Q: The target is a cytochrome c oxidase subunit from Opisthokonta: MSEETPLRTVGFDARFPNQNQTKHCWQSYVDYHKCINAKGEDFEPCKVFFKTYSALCPVDWVEKWDGQREAGKFAGDLN

The starting nanobody, numbered sequentially along its chain, is: QVQLQESGGGLVQAGGSLRLSCAASGGFRIANAYGWFRQAPGKEREFVAASSSKEGSTYYADSVRGRFTISRDNAKNTVYLEMNSLKPEDTAVYYCAAGIITASGVRNPKAYVFWGQGTQVTVSS

Predicted starting complex, target first:
Amino acid sequence: MSEETPLRTVGFDARFPNQNQTKHCWQSYVDYHKCINAKGEDFEPCKVFFKTYSALCPVDWVEKWDGQREAGKFAGDLN
Amino acid sequence: QVQLQESGGGLVQAGGSLRLSCAASGGFRIANAYGWFRQAPGKEREFVAASSSKEGSTYYADSVRGRFTISRDNAKNTVYLEMNSLKPEDTAVYYCAAGIITASGVRNPKAYVFWGQGTQVTVSS
């Protein structure tokens, strides 16, 4: 088990229901920004990650993470 | 899922005006850029105008500068294209598009992820 809680893929934790969906949202958000940083915003294969996280993530989470990225305070590794 | 719906197209005489609307559902705030593109029969889709929320910046194709105005109403999750002094060459299907796009990419249709179905604008001579 990883020491990092939000990215765990192991079983159900009653304090955080829907952890698989939350992890998928987070991973898609991170993967989109990694992809466009490496390949450019017009690289078609990156779009699947954006479409995925736009469907899975609450808008408030996306806005928070967007603000964190712009301020240099985002926790995820985007490289 | 972000969905875009255009409205306001129609038939108008040269010199006339139209206002197009693009209503976004399922996450207007997820995208930072909204653009209008148009496609005439037998031609490739071309850039018309874009609005970016990052700096409040607007961008226009040279062929429409001074005649068209893009604006947005964040409270209504809607982007508008005010078209004045219309010409027959403005005849096309107009598409709204959305994405997370830098200033250098706003004119590139390949950078846009979500697209509407389009609305027909016909300008008669």

A: All structures and effects on binding described here come from computation, not from experiment.

Q: What happens with R29N in CDR1 and T102H in CDR3?

A: The pair is predicted to weaken binding relative to the start, which remains the running best. There, binder Arg29 lies against target Val59 and Glu63 and forms salt bridges with Asp60 and Glu63, while binder Thr102 hydrogen-bonds to target Glu41. The variant has no reliable pose. Asparagine lacks arginine's charge and reach, and histidine is bulkier than threonine, so either could be responsible.

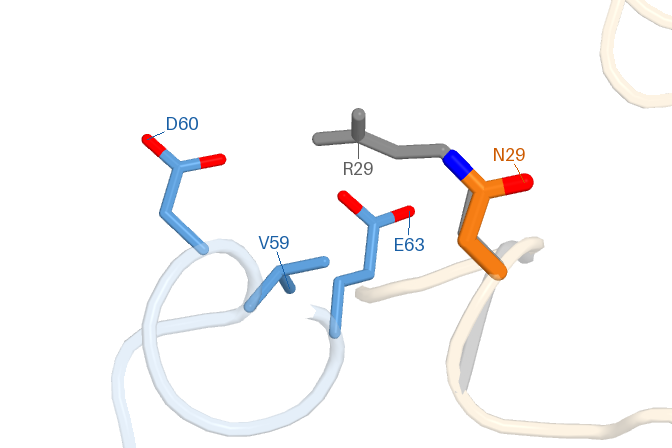
R29N overlaid on the earlier pose near target Val59, Asp60 and Glu63, with the old side chain gray, the new one orange and target residues blue. These views use one predicted model apiece and draw its polar contacts as dashes; some don't hold up in repeat predictions, and the text doesn't count them.

Q: How does G99A in CDR3 fare?

A: It ranks lower than the running best. Binder Gly99 only grazes target Phe50, and the alanine variant cannot be placed with confidence. An added methyl group might restrict the loop's shape, but the contacts do not establish a cause.

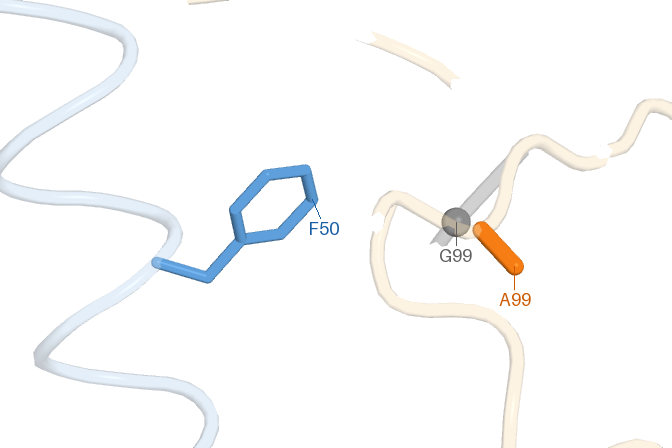
G99A overlaid on the earlier pose, with target Phe50.

Q: What about I101M with T102A, both in CDR3?

A: Together they are predicted to be deleterious. Binder Ile101 and Thr102 both rest against target Glu41, with Thr102 hydrogen-bonding through its backbone and side chain. The variant's pose is uncertain. Alanine has no hydroxyl to offer the carboxylate, a plausible cost, although the more flexible methionine may also contribute.

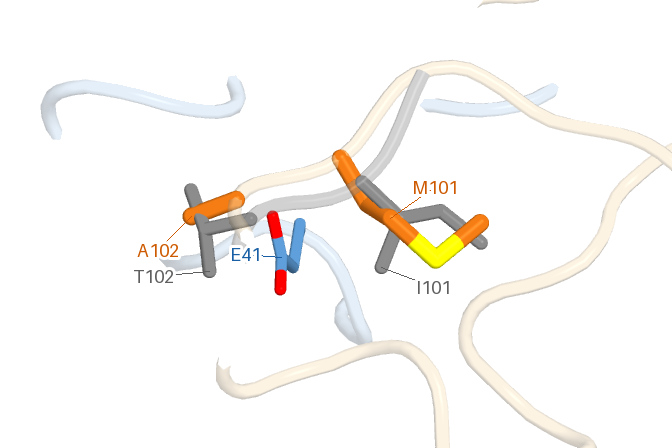
T102A and I101M overlaid on the earlier pose, with target Glu41.

Q: And I100Q with G105S in the same loop?

A: This variant is predicted to strengthen binding greatly and becomes the running best. Binder Ile100 contacts only target Phe50. Gln100 keeps that contact, adds packing and a backbone hydrogen bond with target Tyr32, and hydrogen-bonds to target Asp66. At binder position 105, glycine's backbone bond to target Glu41 gives way to a serine that hydrogen-bonds to it and nestles against it. Both new side chains can donate hydrogen bonds, which probably suits these acidic surroundings, but this comparison cannot divide the credit.

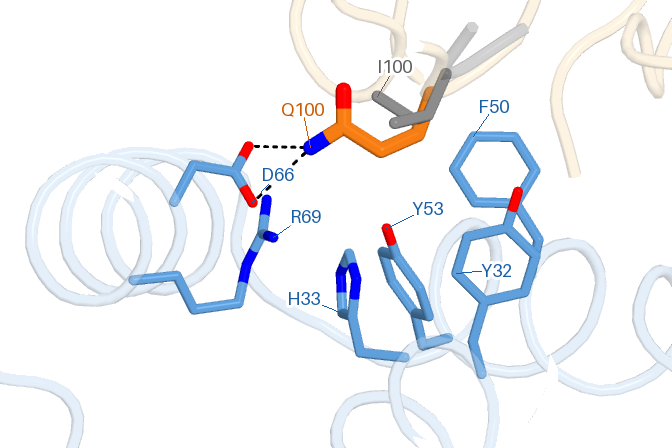
I100Q with target Tyr32, His33, Phe50, Tyr53, Asp66 and Arg69.

Q: What do R29G in CDR1 and F114H in CDR3 do to that design?

A: They rank much lower and are not kept. In the running best, binder Arg29 touches target Val59 and pairs with Glu63, while binder Phe114 sits against target Phe50, Lys51 and Ser54. No dependable pose emerges for the variant. Glycine removes the charged side chain and histidine is smaller and more polar than phenylalanine, so both patches may suffer.

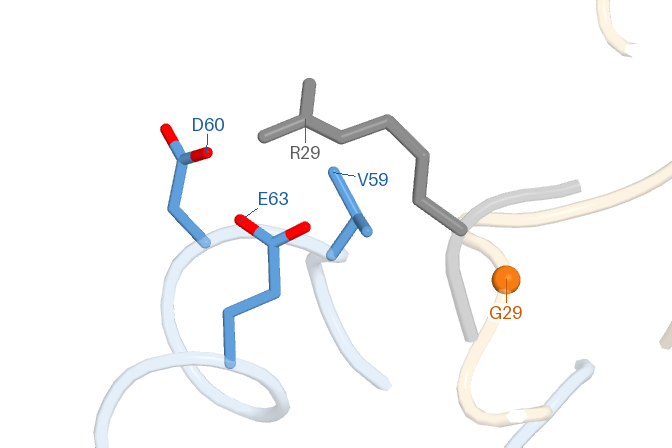
R29G overlaid on the earlier pose near target Val59, Asp60 and Glu63.

Q: What is the effect of Y34V in CDR1?

A: The prediction is that it weakens binding sharply. Neither tyrosine nor valine makes a consistent target contact here, though binder Lys54 in CDR2 loses its packing against target Glu70. That hints at an indirect effect on loop positioning, without explaining the size of the drop.

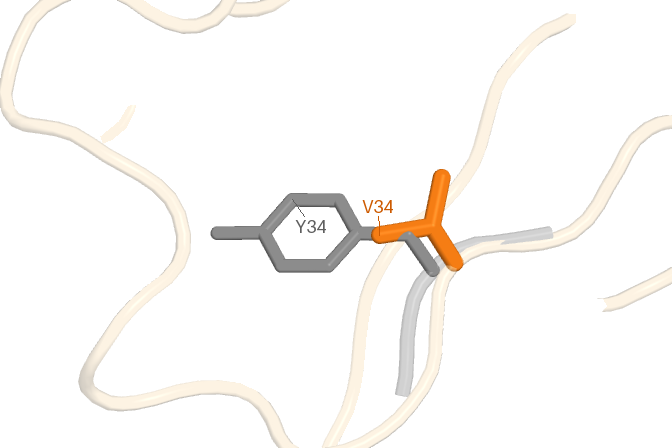
Y34V, with no target residue close enough to draw.

Q: How do I101K and S105D in CDR3 compare with the running best?

A: They are predicted to be very harmful. Binder Ile101 only brushes target Glu41 at this stage, whereas binder Ser105 presses against it and forms a hydrogen bond. The variant has no trustworthy pose. Aspartate would put a negative charge beside that glutamate, making repulsion a reasonable guess, but the lysine's share is unknown.

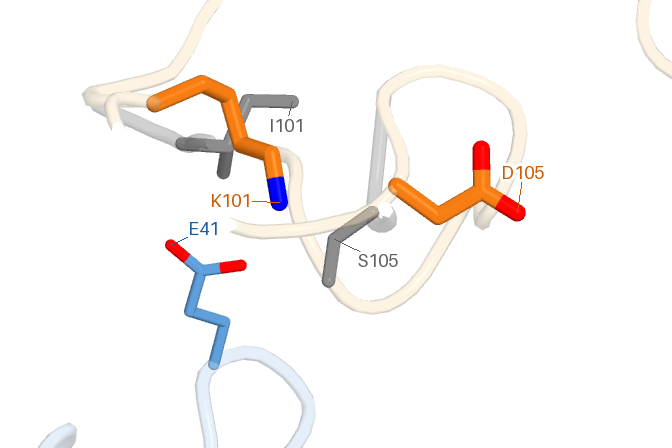
S105D and I101K overlaid on the earlier pose, with target Glu41.

Q: Suppose R29G is paired with A31R, also in CDR1?

A: That combination is predicted to be strongly deleterious. Binder Ala31 scarcely reaches target Phe50, while Arg31 lies along target Asp66, Gly67 and Glu70 and forms a salt bridge with Glu70. However, binder Gly29 loses the salt bridge to target Glu63 and only skims it and Val59. Binder Ile30 gains a backbone hydrogen bond to Glu63 but loses its packing on target Phe50, Ser54 and Val59. The new polar contacts apparently cannot repay the loss of the original CDR1 fit.

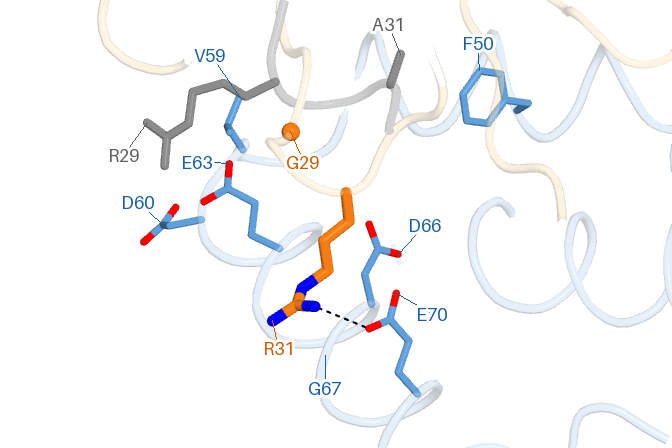
R29G and A31R with target Phe50, Val59, Asp60, Glu63, Asp66, Gly67 and Glu70.

Q: What comes of K110Q and V113I in CDR3?

A: The variant ranks far below the running best. Binder Gln110 retains lysine's backbone hydrogen bond to target Lys47 but loses its contact with target Asp42. Binder Ile113 keeps valine's contacts with target Lys47, Phe50 and Lys51 and also reaches Tyr32. Losing a positive charge near Asp42 could matter, as could crowding by the larger isoleucine.

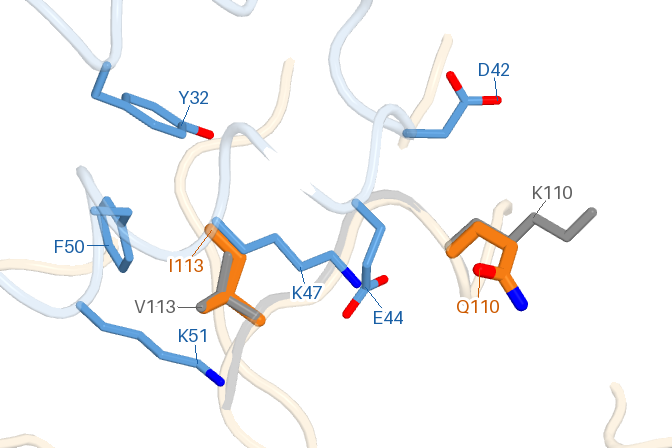
V113I and K110Q with target Tyr32, Asp42, Glu44, Lys47, Phe50 and Lys51.

Q: What does Q100V in CDR3 do by itself?

A: It is predicted to weaken binding, so glutamine stays. Binder Val100 touches only target Phe50, giving up glutamine's packing and backbone bond with target Tyr32 and its hydrogen bond to Asp66. Valine thus resembles the original isoleucine, suggesting that this site prefers a longer side chain with a polar tip to a branched hydrocarbon.

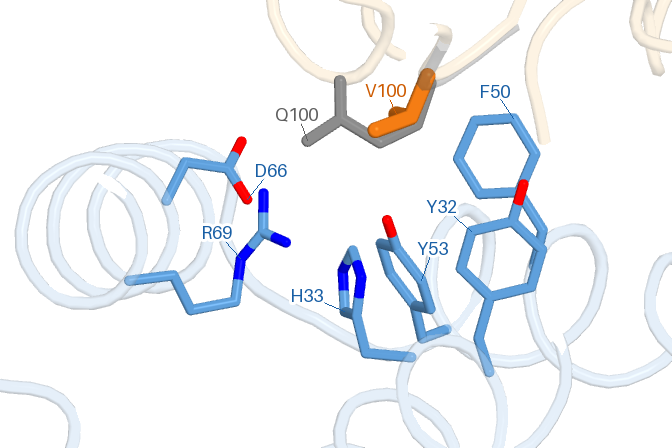
Q100V with target Tyr32, His33, Phe50, Tyr53, Asp66 and Arg69.

Q: And K54R in CDR2?

A: This substitution is predicted to be neutral and is not carried forward. Lysine and arginine at binder position 54 each lie against target Glu70 and form a salt bridge with it. Arginine also comes close to the like charge of target Arg69, which may offset any advantage of its broader head group.

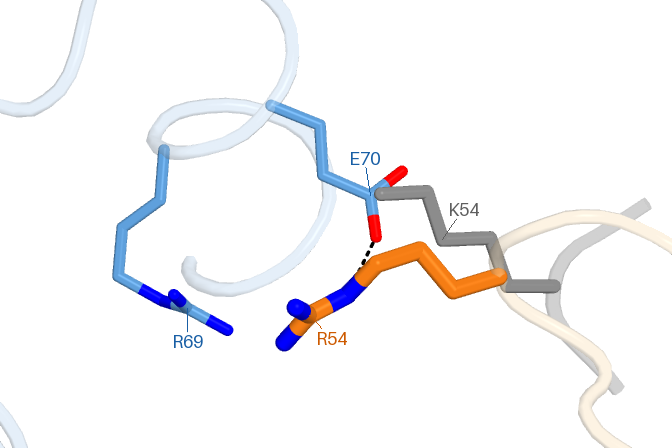
K54R with target Arg69 and Glu70.

Q: Where do Y112R and F114P in CDR3 rank?

A: They rank much lower. Binder Tyr112 makes a backbone hydrogen bond to target Lys47, and binder Phe114 covers target Phe50, Lys51 and Ser54. With both replaced, the pose is unresolved. Proline removes the aromatic ring and constrains the backbone, while arginine brings positive charge toward target lysines; either might disrupt this stretch.

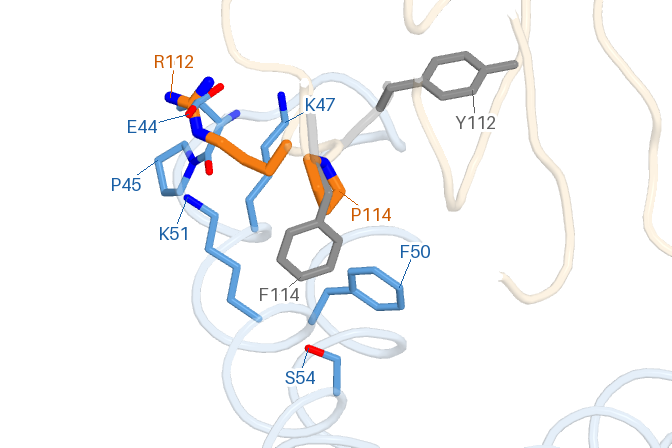
Y112R and F114P overlaid on the earlier pose, with target Glu44, Pro45, Lys47, Phe50, Lys51 and Ser54.

Q: What about N108V with F114Y in that loop?

A: A large loss of binding strength is predicted. Binder position 108 makes only glancing contact with target Asp42, whether it holds asparagine or valine. Binder Tyr114 still meets target Phe50 and Lys51, but hydrogen-bonds to Ser54 where phenylalanine packs against it. The hydroxyl may fit poorly or valine may disturb the loop; these modest contact changes leave the drop largely unexplained.

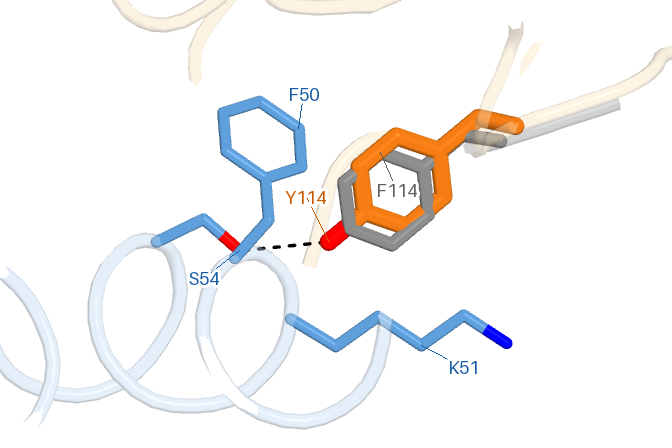
F114Y with target Phe50, Lys51 and Ser54.

Q: How does S52Y in CDR2 turn out?

A: It is predicted to be beneficial and joins I100Q and G105S in the running best. Neither serine nor tyrosine at binder position 52 holds a steady contact with the target, and binder Lys54 loses its salt bridge to target Glu70. The contacts do not account for the gain, though the larger ring might support the binder's own loops.

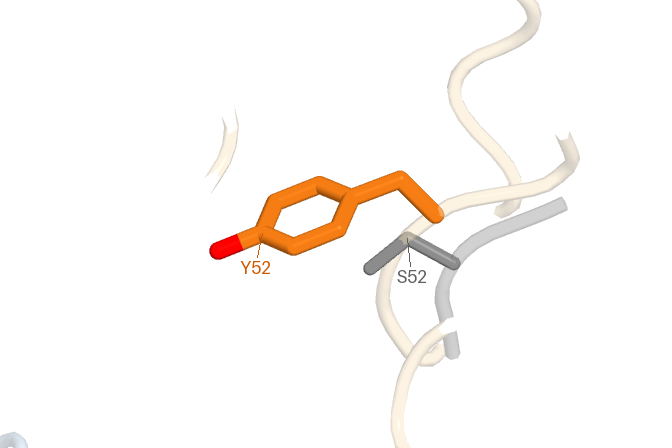
S52Y, with no target residue near enough to show.

Q: What follows from P109E in CDR3?

A: It is predicted to be harmless but no improvement, so proline stays. Binder position 109 has no persistent target contact with either residue, which may explain the tolerance. Elsewhere, binder Lys54 gains a salt bridge to target Glu63, with no evident net benefit.

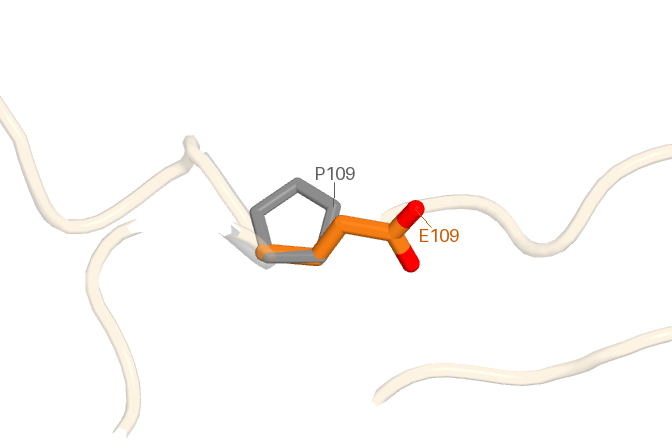
P109E, with no target residue within drawing range.

Q: And N108R with V113D, both in CDR3?

A: These are predicted to weaken binding severely. In the running best, binder Asn108 hydrogen-bonds to target Asp42, and binder Val113 tucks against target Lys47, Phe50 and Lys51. The variant cannot be positioned reliably. Although both new charges look complementary to nearby target residues, aspartate would sit against an aromatic ring, where shedding water is probably costly. The arginine could also be at fault.

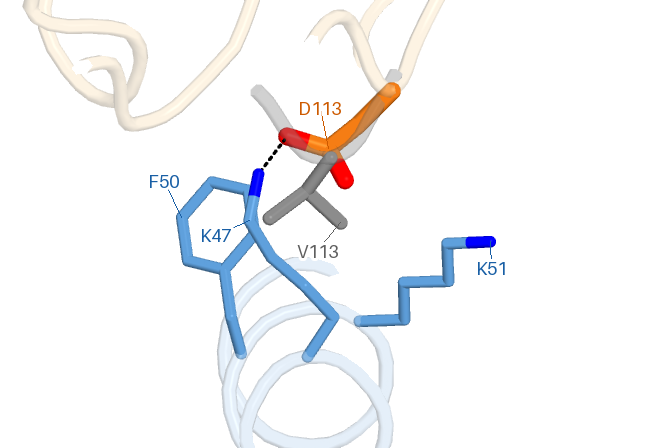
V113D overlaid on the earlier pose, with target Lys47, Phe50 and Lys51.

Q: What happens when Y34V in CDR1 is combined with G99A in CDR3?

A: The pair is predicted to be helpful and becomes the running best. Binder position 34 still has no stable target contact, and binder Ala99 grazes target Phe50 just as glycine does, so the contacts offer no explanation. Each substitution ranks lower alone on an earlier design. They may compensate for each other within the binder, or depend on substitutions acquired since, such as S52Y.

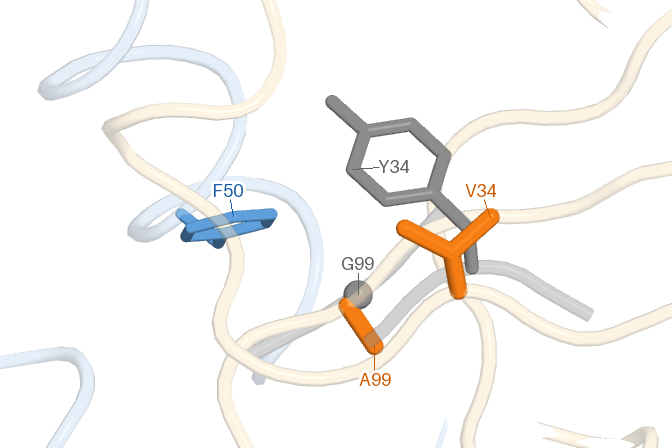
G99A and Y34V, with target Phe50.

Q: Which design is best overall?

A: That last variant, carrying Y34V, S52Y, G99A, I100Q and G105S, ranks far above the start and has a confidently predicted interface. Its sequence is: QVQLQESGGGLVQAGGSLRLSCAASGGFRIANAVGWFRQAPGKEREFVAASYSKEGSTYYADSVRGRFTISRDNAKNTVYLEMNSLKPEDTAVYYCAAAQITASSVRNPKAYVFWGQGTQVTVSS

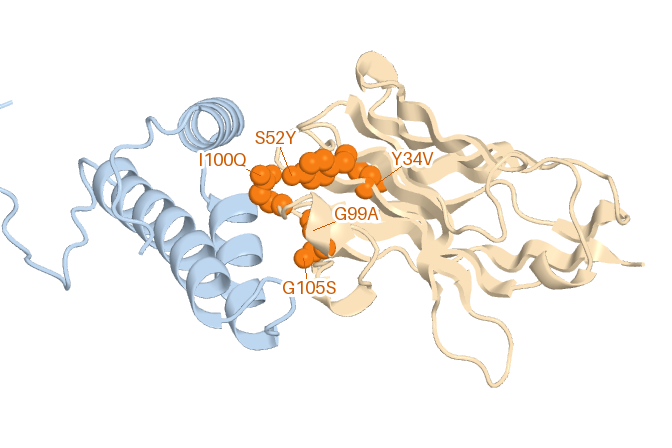
The whole final complex, with the target pale blue, the binder pale orange and side chains that differ from the start as orange spheres.

Q: What does this target want from a binder?

A: The predictions favor nonpolar side chains around target Phe50 and its helical neighbors, supplied by binder Ile30, Val113 and Phe114. At binder position 100 they favor glutamine, which reaches both target Phe50 and Tyr32, although its bond to Asp66 is absent from the final model.

The acidic patches appear to want hydrogen-bond donors or positive charge. Binder Thr102 and Ser105 offer small hydroxyl groups to target Glu41, with binder Ile101 and Ala111 alongside. Binder Arg29 pairs with target Asp60 and Glu63, and binder Lys54 rests against target Glu70. The backbone of binder Lys110 and Tyr112 holds target Lys47.

The predictions argue against a branched hydrocarbon at binder position 100. They also discourage removing Arg29, replacing Phe114 or placing aspartate at 105 or 113, though that evidence comes from paired substitutions. An extra salt bridge does not ensure a higher rank, and binder positions with little or no target contact, such as 34, 52 and 99, are best judged in combination.